Substitutions in a nanobody against an S4 domain protein

The starting design is a 126-residue nanobody that lays its CDR2 region alongside a strand of the target, an RNA-binding S4 domain-containing protein from Actinomycetes. All structures and binding effects described here are computed, not measured.

Target sequence: MSADETLEVPIRDESIRLGQLLKLAGVVENGALAREVIEAGAVNVGGEVENRRGRQVAPGETVLFDGEEFGLPTVELTPVQE

Starting nanobody: EVQLVESGGGLVQPGGSLRLSCAASGRTSSINAMAWYRQAPGKGRELVAGIFPNGIKLYADSVKGRFTISRDNAKNTLYLQMNSLRPEDTAVYYCAASTRSDRYYFLPNEKYFDYWGQGTLVTVSS

The predicted pose of the binder on its target:
């Protein structure tokens, strides 16, 4: 179900840091949780686990957040140009 | 209290287009998210597209690239532009709104939506 949808997150710049993307999309409540889920391996970019919260994500790249371990939903995200 | 009224449904041939509208009235300033759901005969109601705070939009994979959700805040109206329509898009389309402030309102969960319209029928057939 949740893997069947994609959130389009508008950004002003040509890319956004992964941790900021998760926070902006509202899937995590703060930067500390963003860091925690990324470091735990719950976030994939382009189908590969990403452990760096500073990874720049460009429009069209797909981010999968598997929130199950944290009691959070599983979602797909992509930045889009404003 | 929020009231939602859909319009724009009808009969259209495959490959055609329709634009659905949902007029919101009442306490519209308390609306945090709006969405379109649809229900085909004999099926459960499914999310089609949503608009959430910060300009975040959500689309079901089955309509991504063909449907566009938008909102005109001055008119308190939600739109769904439906292009390249297929017979499987045949359904009653419902407008939904949420006044919830918790962080989960971004997610495709029908329970987050407290206000619903009566629906507008879209039939895609030759």
């Amino acid at each position: 179900m949740s893997a069947d949808e994609t959130l389009e997150v508008p950004i002003r710049d040509e890319s956004i840091r992964l941790g900021q993307l998760l926070k902006l999309a509202g899937v995590v409540e703060n930067g500390a949780l963003a860091r925690e889920v990324i470091e735990a391996g719950a976030v994939n970019v382009g189908g590969e686990v990403e452990n760096r919260r500073g990874r720049q994500v460009a429009p069209g790249e797909t981010v999968l957040f598997d929130g199950e371990e944290f009691g959070l939903p599983t979602v797909e995200l992509t930045p889009v140009q404003e | 209290e929020v009231q939602l009224v859909e319009s724009g449904g009808g009969l259209v041939q495959p490959g055609g287009s329709l634009r659905l509208s949902c007029a919101a009235s009442g306490r519209t300033s308390s609306i945090n998210a709006m969405a379109w759901y649809r229900q085909a005969p004999g099926k459960g109601r499914e999310l089609v597209a949503g608009i959430f705070p910060n300009g975040i939009k959500l689309y079901a994979d089955s309509v991504k690239g063909r449907f566009t959700i938008s909102r005109d805040n001055a008119k308190n109206t939600l739109y769904l532009q439906m292009n390249s329509l297929r017979p499987e898009d045949t359904a009653v389309y419902y407008c939904a709104a949420s006044t919830r402030s918790d962080r989960y309102y971004f997610l495709p969960n029908e329970k987050y939506f407290d206000y619903w319209g009566q629906g507008t029928l879209v039939t895609v057939s030759s």

Numbering runs sequentially along each chain, without an antibody scheme. Binder Lys57, Tyr59 and Asp61 form backbone-to-backbone hydrogen bonds with target Glu8, Thr6 and Asp4, respectively. Binder Ile56 rests on target Leu7, Val9 and Ala25, binder Leu58 on target Glu5 and Leu7, and Pro108 of CDR3 on target Glu5.

Q: Step 1 puts tryptophan in place of Tyr104, a CDR3 residue with no steady target contact. Is this variant a stronger binder?

A: Yes, it is predicted to be stronger, and it becomes the running best. Trp104 meets target Leu7, Pro73 and Val75, and binder Tyr105 reaches target Pro73, while binder Pro108 eases off target Glu5 and the charges of binder Asp61 and target Asp4 separate. The larger ring probably covers a hydrophobic patch that tyrosine misses.

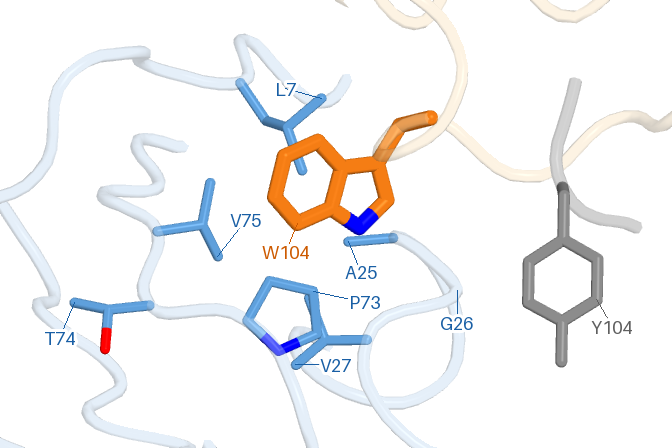
Tryptophan (orange) in place of Tyr104 (gray, old binder overlaid on the new pose), with target residues including Leu7, Pro73 and Val75 in blue. These views use one predicted model apiece and draw its polar contacts as dashes; the text counts only contacts that most of the models share.

Q: Lys111 in CDR3 has no lasting contact with the target. Is glycine in its place tolerated without loss of affinity?

A: Yes, predicted affinity is about the same, and the running best keeps lysine. Glycine makes no contact either, so this side chain seems to contribute little.

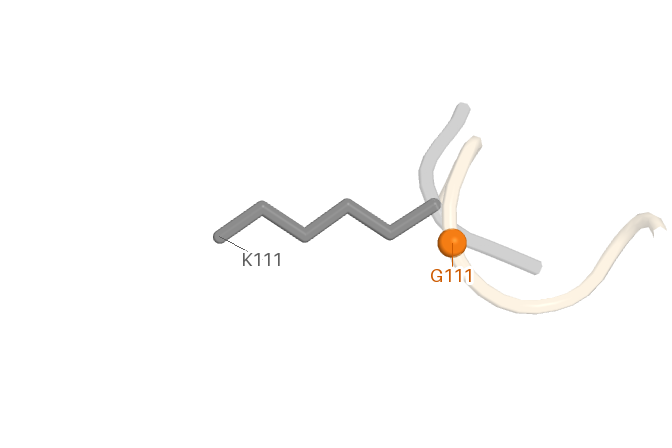
Glycine in place of Lys111, with no target residue near enough to draw.

Q: Binder Tyr59 pairs with the backbone of target Thr6 and leans on Glu8, while binder Pro108 grazes target Glu5. Say we engineer in histidine at 59 and leucine at 108. Gain, loss, or no real change in binding?

A: A large predicted loss, and the pair is dropped. No reliable bound arrangement emerges, so contacts cannot show which substitution is responsible.

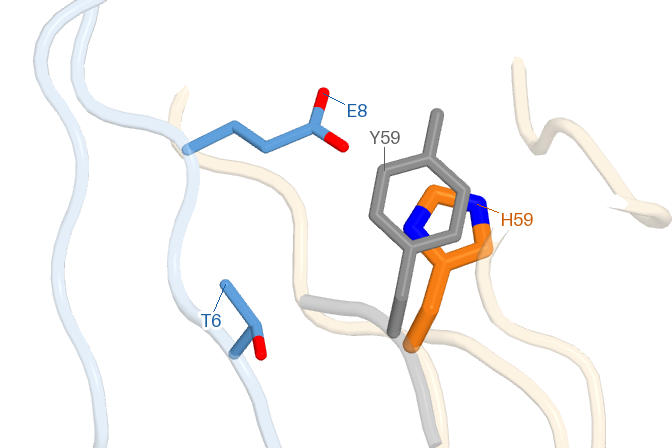
Histidine in place of Tyr59, with target Thr6 and Glu8.

Q: Would lysine in place of that same Tyr59, beside target Thr6 and Glu8, hurt the binder's grip?

A: No, binding is expected to hold steady, and tyrosine stays. Lys59 preserves the backbone bond and the contact with target Glu8, adding a salt bridge to it. An exposed charge pair may only just make up for the lost ring.

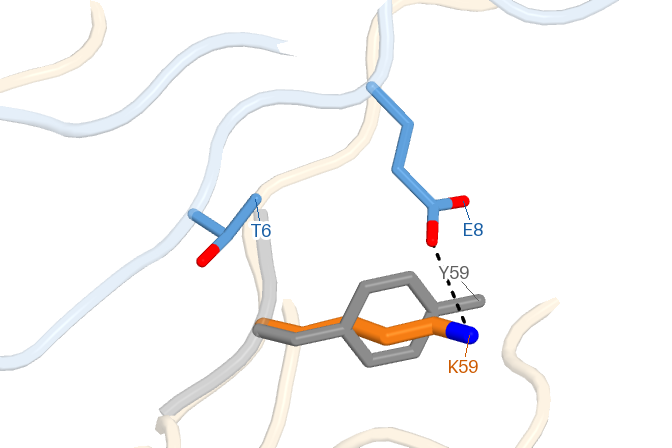
Lysine in place of Tyr59, with target Thr6 and Glu8.

Q: This step puts glutamine in place of Leu58, which lies against target Glu5 and Leu7, and asparagine in place of Tyr59, the partner of target Thr6 and Glu8. Is the variant a stronger binder?

A: No, it is predicted to be far weaker and is set aside. Its position on the target is uncertain. Two polar replacements may strip nonpolar cover from the paired strands, though their effects cannot be separated.

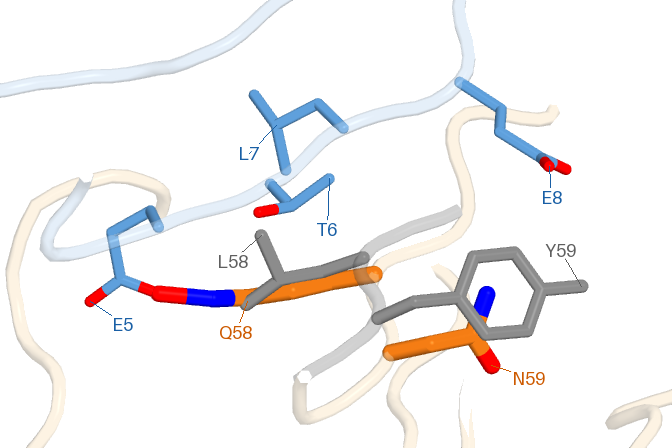
Glutamine and asparagine in place of Leu58 and Tyr59, with target Glu5 through Glu8.

Q: In the running best, Ile56 touches target Val9 and Ala25. Is valine in its place tolerated without loss of affinity?

A: Yes, and predicted affinity even improves, so Val56 is carried forward. It keeps target Val9 but loses Ala25 in this model. The smaller branched side chain may fit more easily, but the contacts alone do not explain the gain.

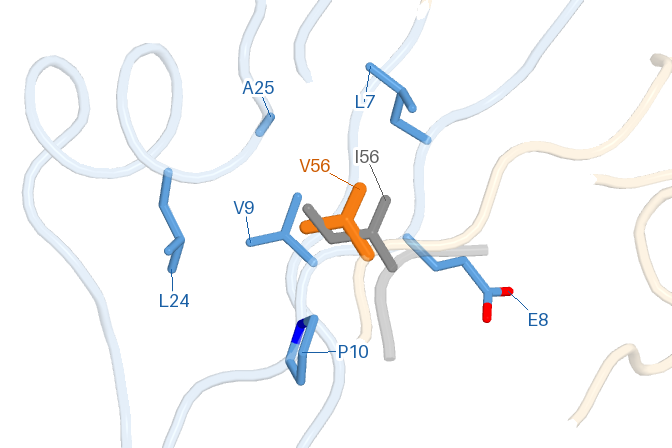
Valine in place of Ile56, with target residues including Leu7, Val9 and Ala25.

Q: Say we put tryptophan in place of Val56, which touches target Val9, and aspartate in place of Leu58, which touches target Glu5 and Leu7. Gain, loss, or no real change?

A: A large computed loss, leaving the running best unchanged. The variant finds no convincing placement. Tryptophan could be too bulky, aspartate could be repelled by target Glu5, or both.

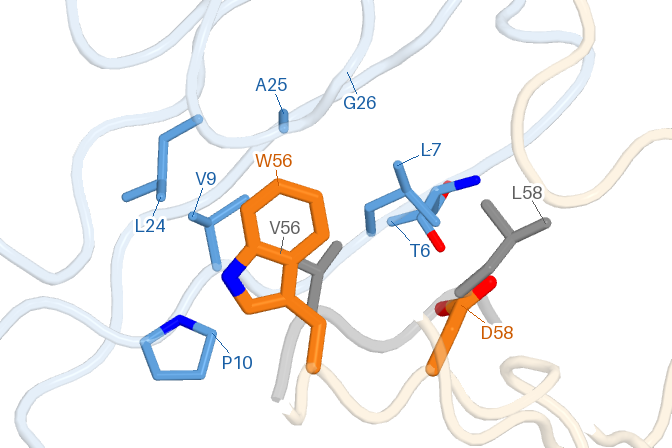
Tryptophan and aspartate in place of Val56 and Leu58, near target Leu7, Val9 and Ala25.

Q: Asn32 in CDR1 makes no steady target contact, and binder Pro108 only brushes target Glu5. Would lysine at 32 together with leucine at 108 hurt the binder's grip?

A: No, the pair is predicted to improve it, and both join the running best. Leu108 settles against target Glu5, while Lys32 makes no steady contact. Closer packing or long-range attraction to this acidic target could each help. Since leucine is acceptable here, His59 looks the likelier cause of the loss in step 3.

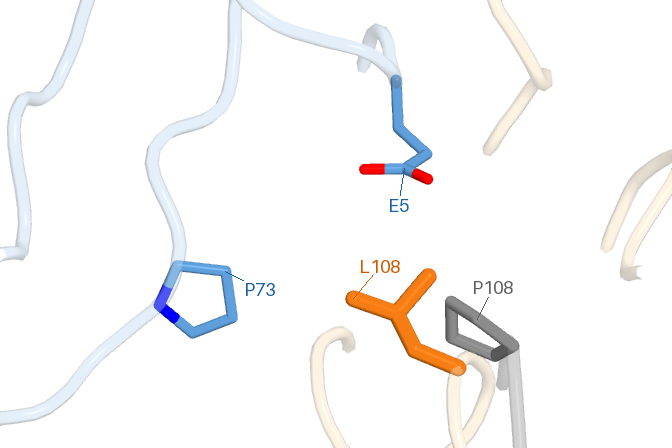
Leucine in place of Pro108, with target Glu5 and Pro73.

Q: Asn54 in CDR2 hydrogen-bonds to the backbone of target Leu24, and binder Leu108 contacts target Glu5. Is a variant with phenylalanine at 54 and threonine at 108 a stronger binder?

A: No, it is modelled as much weaker and is not kept. Phe54 touches target Leu24 without the hydrogen bond, and Thr108 hardly reaches target Glu5. Binder Val56 gains target Leu7, but binder Arg103 loses its salt bridge to target Glu29, and binder Trp104 leaves target Leu7 and Pro73. Together the substitutions seem to unsettle CDR3.

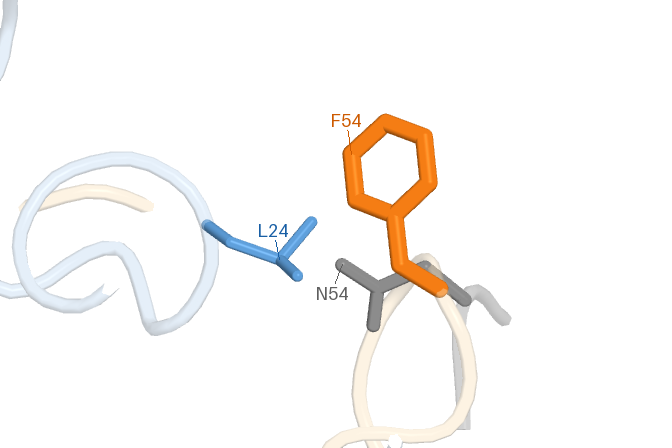
Phenylalanine in place of Asn54, with target Leu24.

Q: Is histidine in place of Arg103, the CDR3 residue salt-bridged to target Glu29, tolerated without loss of affinity?

A: No, predicted affinity falls, and histidine is not adopted. His103 merely skims target Gly26. Binder Trp104 trades target Leu7 and Val75 for Gly26, and binder Leu108 loses target Glu5, although binder Val56 gains target Leu7. The cost may lie in this disturbed packing as well as the missing bridge.

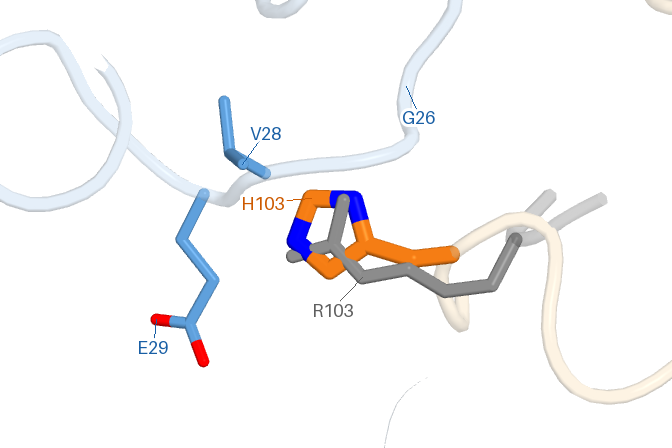
Histidine in place of Arg103, with target Gly26, Val28 and Glu29.

Q: Say we put glycine in place of Asp102, which has no steady target contact, and leucine in place of Arg103, the partner of target Glu29. Gain, loss, or no real change?

A: A predicted gain, and both are carried forward. Leu103 lies against target Gly26 and Glu29. Binder Trp104 adds contacts with target Glu5 and Gly26, including a backbone-to-backbone hydrogen bond to the latter. The salt bridge is dispensable in this setting, perhaps because glycine's flexibility, leucine's shape or both let the loop sit closer.

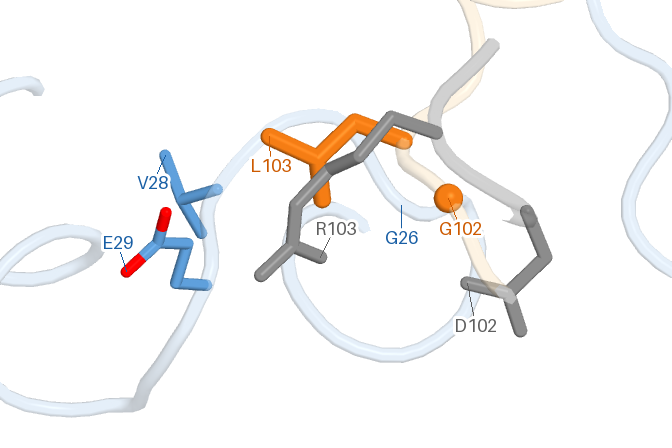
Leucine and glycine in place of Arg103 and Asp102, with target Gly26, Val28 and Glu29.

Q: Binder Val56 now touches target Val9 and Ala25, and binder Lys57 pairs with the backbone of target Glu8. Would threonine at 56 and arginine at 57 hurt the binder's grip?

A: Yes, they are predicted to weaken it greatly, and neither is kept. Arg57 retains the backbone bond, but Thr56 shifts to target Leu7. Threonine is shaped like valine, so its hydroxyl in a nonpolar site is a plausible cause, though arginine may share the blame.

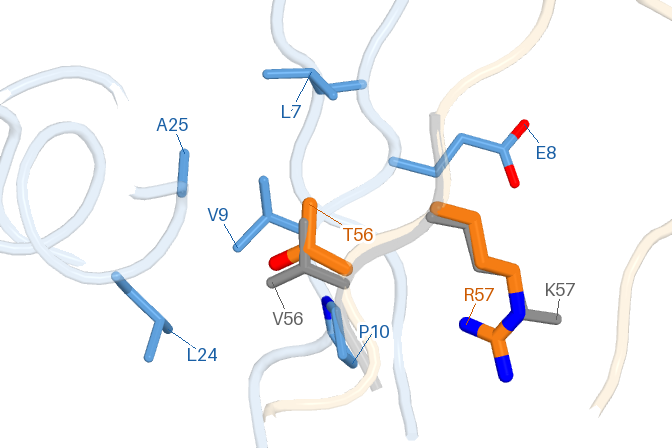
Threonine and arginine in place of Val56 and Lys57, near target Leu7, Glu8, Val9 and Ala25.

Q: This step puts arginine in place of Leu58, which covers target Glu5 and Leu7. Is the variant a stronger binder?

A: No, its computed binding is far weaker, and leucine stays. There is no dependable model of the complex. Any attraction to target Glu5 apparently fails to replace hydrophobic contact with target Leu7.

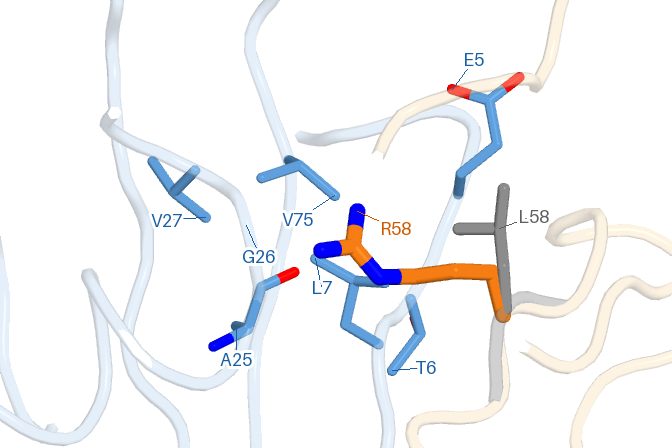
Arginine in place of Leu58, overlaid on the earlier design's pose, near target Glu5, Leu7 and Val75.

Q: Gly55 in CDR2 makes only glancing contact with target Glu8 and Pro10. Is phenylalanine in its place tolerated without loss of affinity?

A: No, much of the predicted affinity is lost, so glycine remains. Phe55 engages those residues no more firmly. Binder Asn54 and Val56 gain contact with target Leu24 and Leu7, respectively, while binder Trp104 loses its packing against target Gly26. These shifts explain little, and the loop may need a backbone shape that glycine adopts more easily.

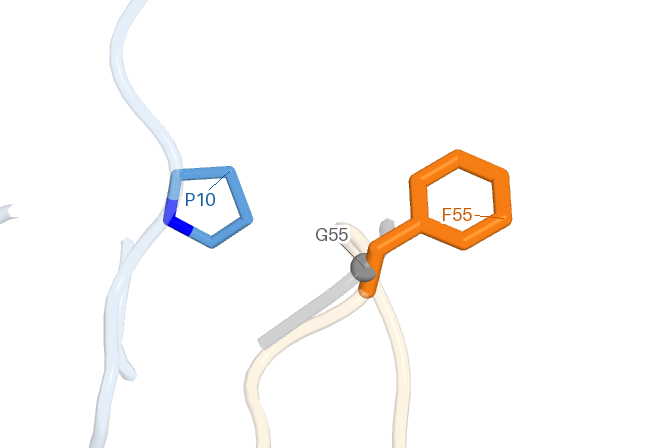
Phenylalanine in place of Gly55, with target Pro10.

Q: Binder Leu103 contacts target Gly26 and Glu29, and binder Tyr105 contacts target Leu72 and Pro73. Say we engineer in glutamine at 103 and leucine at 105. Gain, loss, or no real change?

A: A large modelled loss, and the running best stands. Gln103 only grazes target Gly26, Val28 and Glu29, Leu105 keeps target Pro73 but not Leu72, and binder Trp104 loses target Glu5. Looser packing on either side of the tryptophan may be responsible.

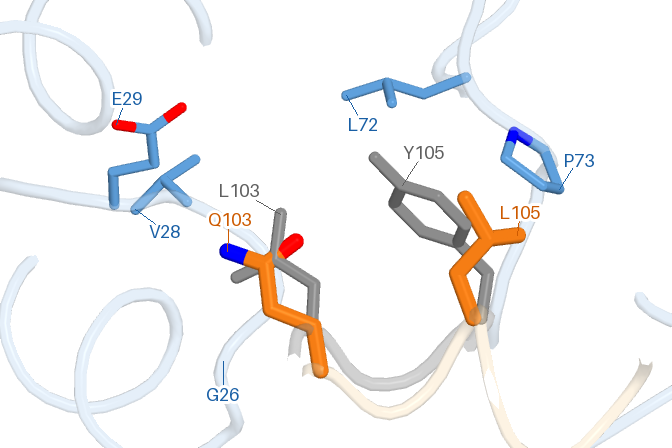
Glutamine and leucine in place of Leu103 and Tyr105, near target Gly26, Glu29, Leu72 and Pro73.

Q: Would histidine in place of Leu58, over target Glu5 and Leu7, hurt the binder's grip?

A: Yes, binding is expected to weaken sharply, and leucine is retained. The variant cannot be placed with confidence, like those carrying glutamine, aspartate or arginine here. All are more polar than leucine, which suggests a need for a nonpolar side chain.

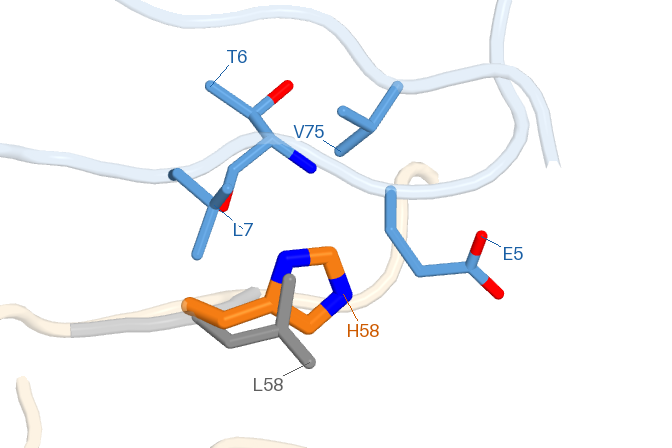
Histidine in place of Leu58, overlaid on the earlier design's pose, with target Glu5, Thr6, Leu7 and Val75.

Q: This step puts proline in place of Gly55, which lightly touches target Glu8 and Pro10. Is the variant a stronger binder?

A: No, it is predicted to be far weaker and is discarded. No trustworthy complex results. Proline restricts the backbone, so this loss, like that with phenylalanine, fits a turn that relies on glycine's freedom.

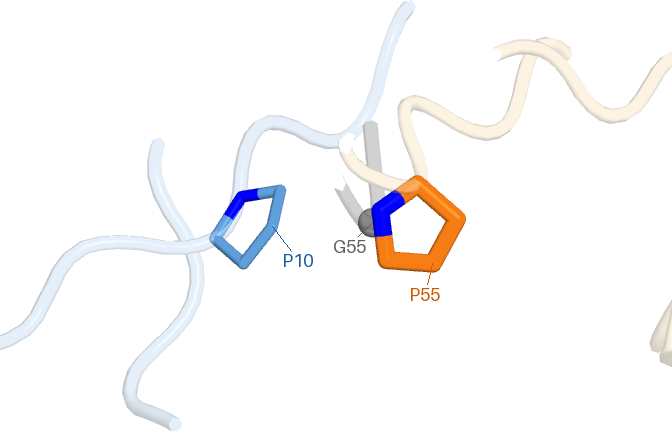
Proline in place of Gly55, with target Pro10.

Q: Binder Asn54 bonds to the backbone of target Leu24, and binder Leu103 rests on target Gly26 and Glu29. Are isoleucine at 54 and serine at 103 tolerated without loss of affinity?

A: No, computed affinity drops steeply, and both are left behind. Ile54 scarcely meets target Pro10 and Leu24, and Ser103 just brushes target Gly26. Binder Val56 loses target Val9 and Ala25, and binder Trp104 loses target Glu5. Both loops appear to loosen, so either substitution could matter.

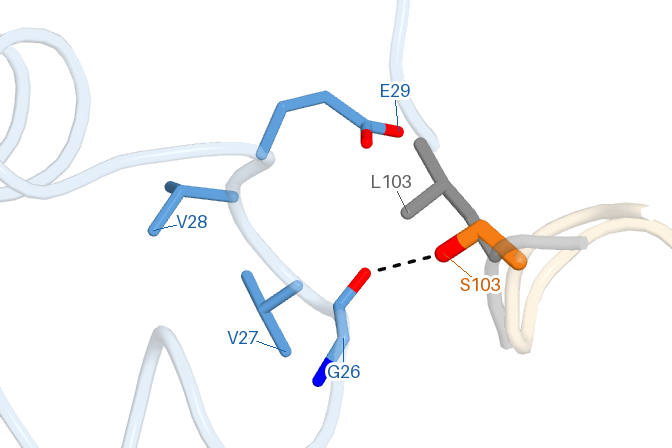
Serine in place of Leu103, with target Gly26 through Glu29.

Q: Say we put only aspartate in place of Asn54, the hydrogen-bond partner of target Leu24. Gain, loss, or no real change?

A: A large predicted loss, so asparagine stays. The bound arrangement is unresolved. Aspartate has asparagine's shape, but its charged side chain cannot donate a hydrogen bond to a backbone carbonyl. Phenylalanine and isoleucine cannot either, suggesting that the donor matters.

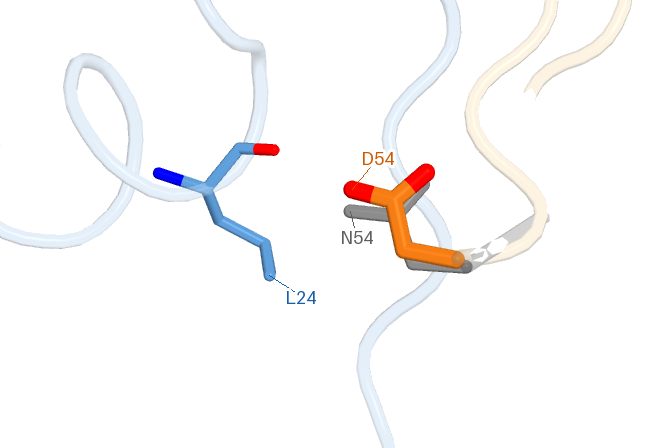
Aspartate in place of Asn54, overlaid on the earlier design's pose, with target Leu24.

The overall best design comes from step 11 and carries Lys32, Val56, Gly102, Leu103, Trp104 and Leu108. It is predicted to bind far better than the start, with a confidently modelled interface.

Final nanobody: EVQLVESGGGLVQPGGSLRLSCAASGRTSSIKAMAWYRQAPGKGRELVAGIFPNGVKLYADSVKGRFTISRDNAKNTLYLQMNSLRPEDTAVYYCAASTRSGLWYFLLNEKYFDYWGQGTLVTVSS

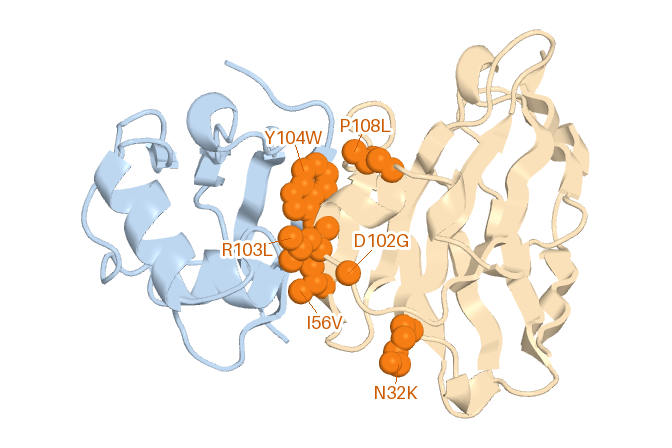
The whole final complex, with the target pale blue, the binder pale orange and side chains that differ from the start as orange spheres.

Against this target, the predictions favor backbone pairing of binder positions 57, 59 and 61 with target Glu8, Thr6 and Asp4. Around that pairing they favor a hydrogen-bonding asparagine at 54, glycine at 55, a small nonpolar valine at 56 and leucine at 58, while 59 accepts tyrosine or lysine. Binder Lys64, never varied, adds a hydrogen bond to target Thr6 and a salt bridge to target Glu76.

In CDR3, they favor tryptophan at 104 on the hydrophobic patch of target Leu7, Val27, Pro73 and Val75. Binder Gly102, Leu103, Tyr105 and Leu108 appear to support it, though that evidence comes from paired substitutions. The predictions argue against polar or charged side chains at 58, phenylalanine or proline at 55, losing the donor at 54 and histidine at 103. Although the target is acidic, they mostly reward snug nonpolar contact and hydrogen bonds to its backbone over added salt bridges.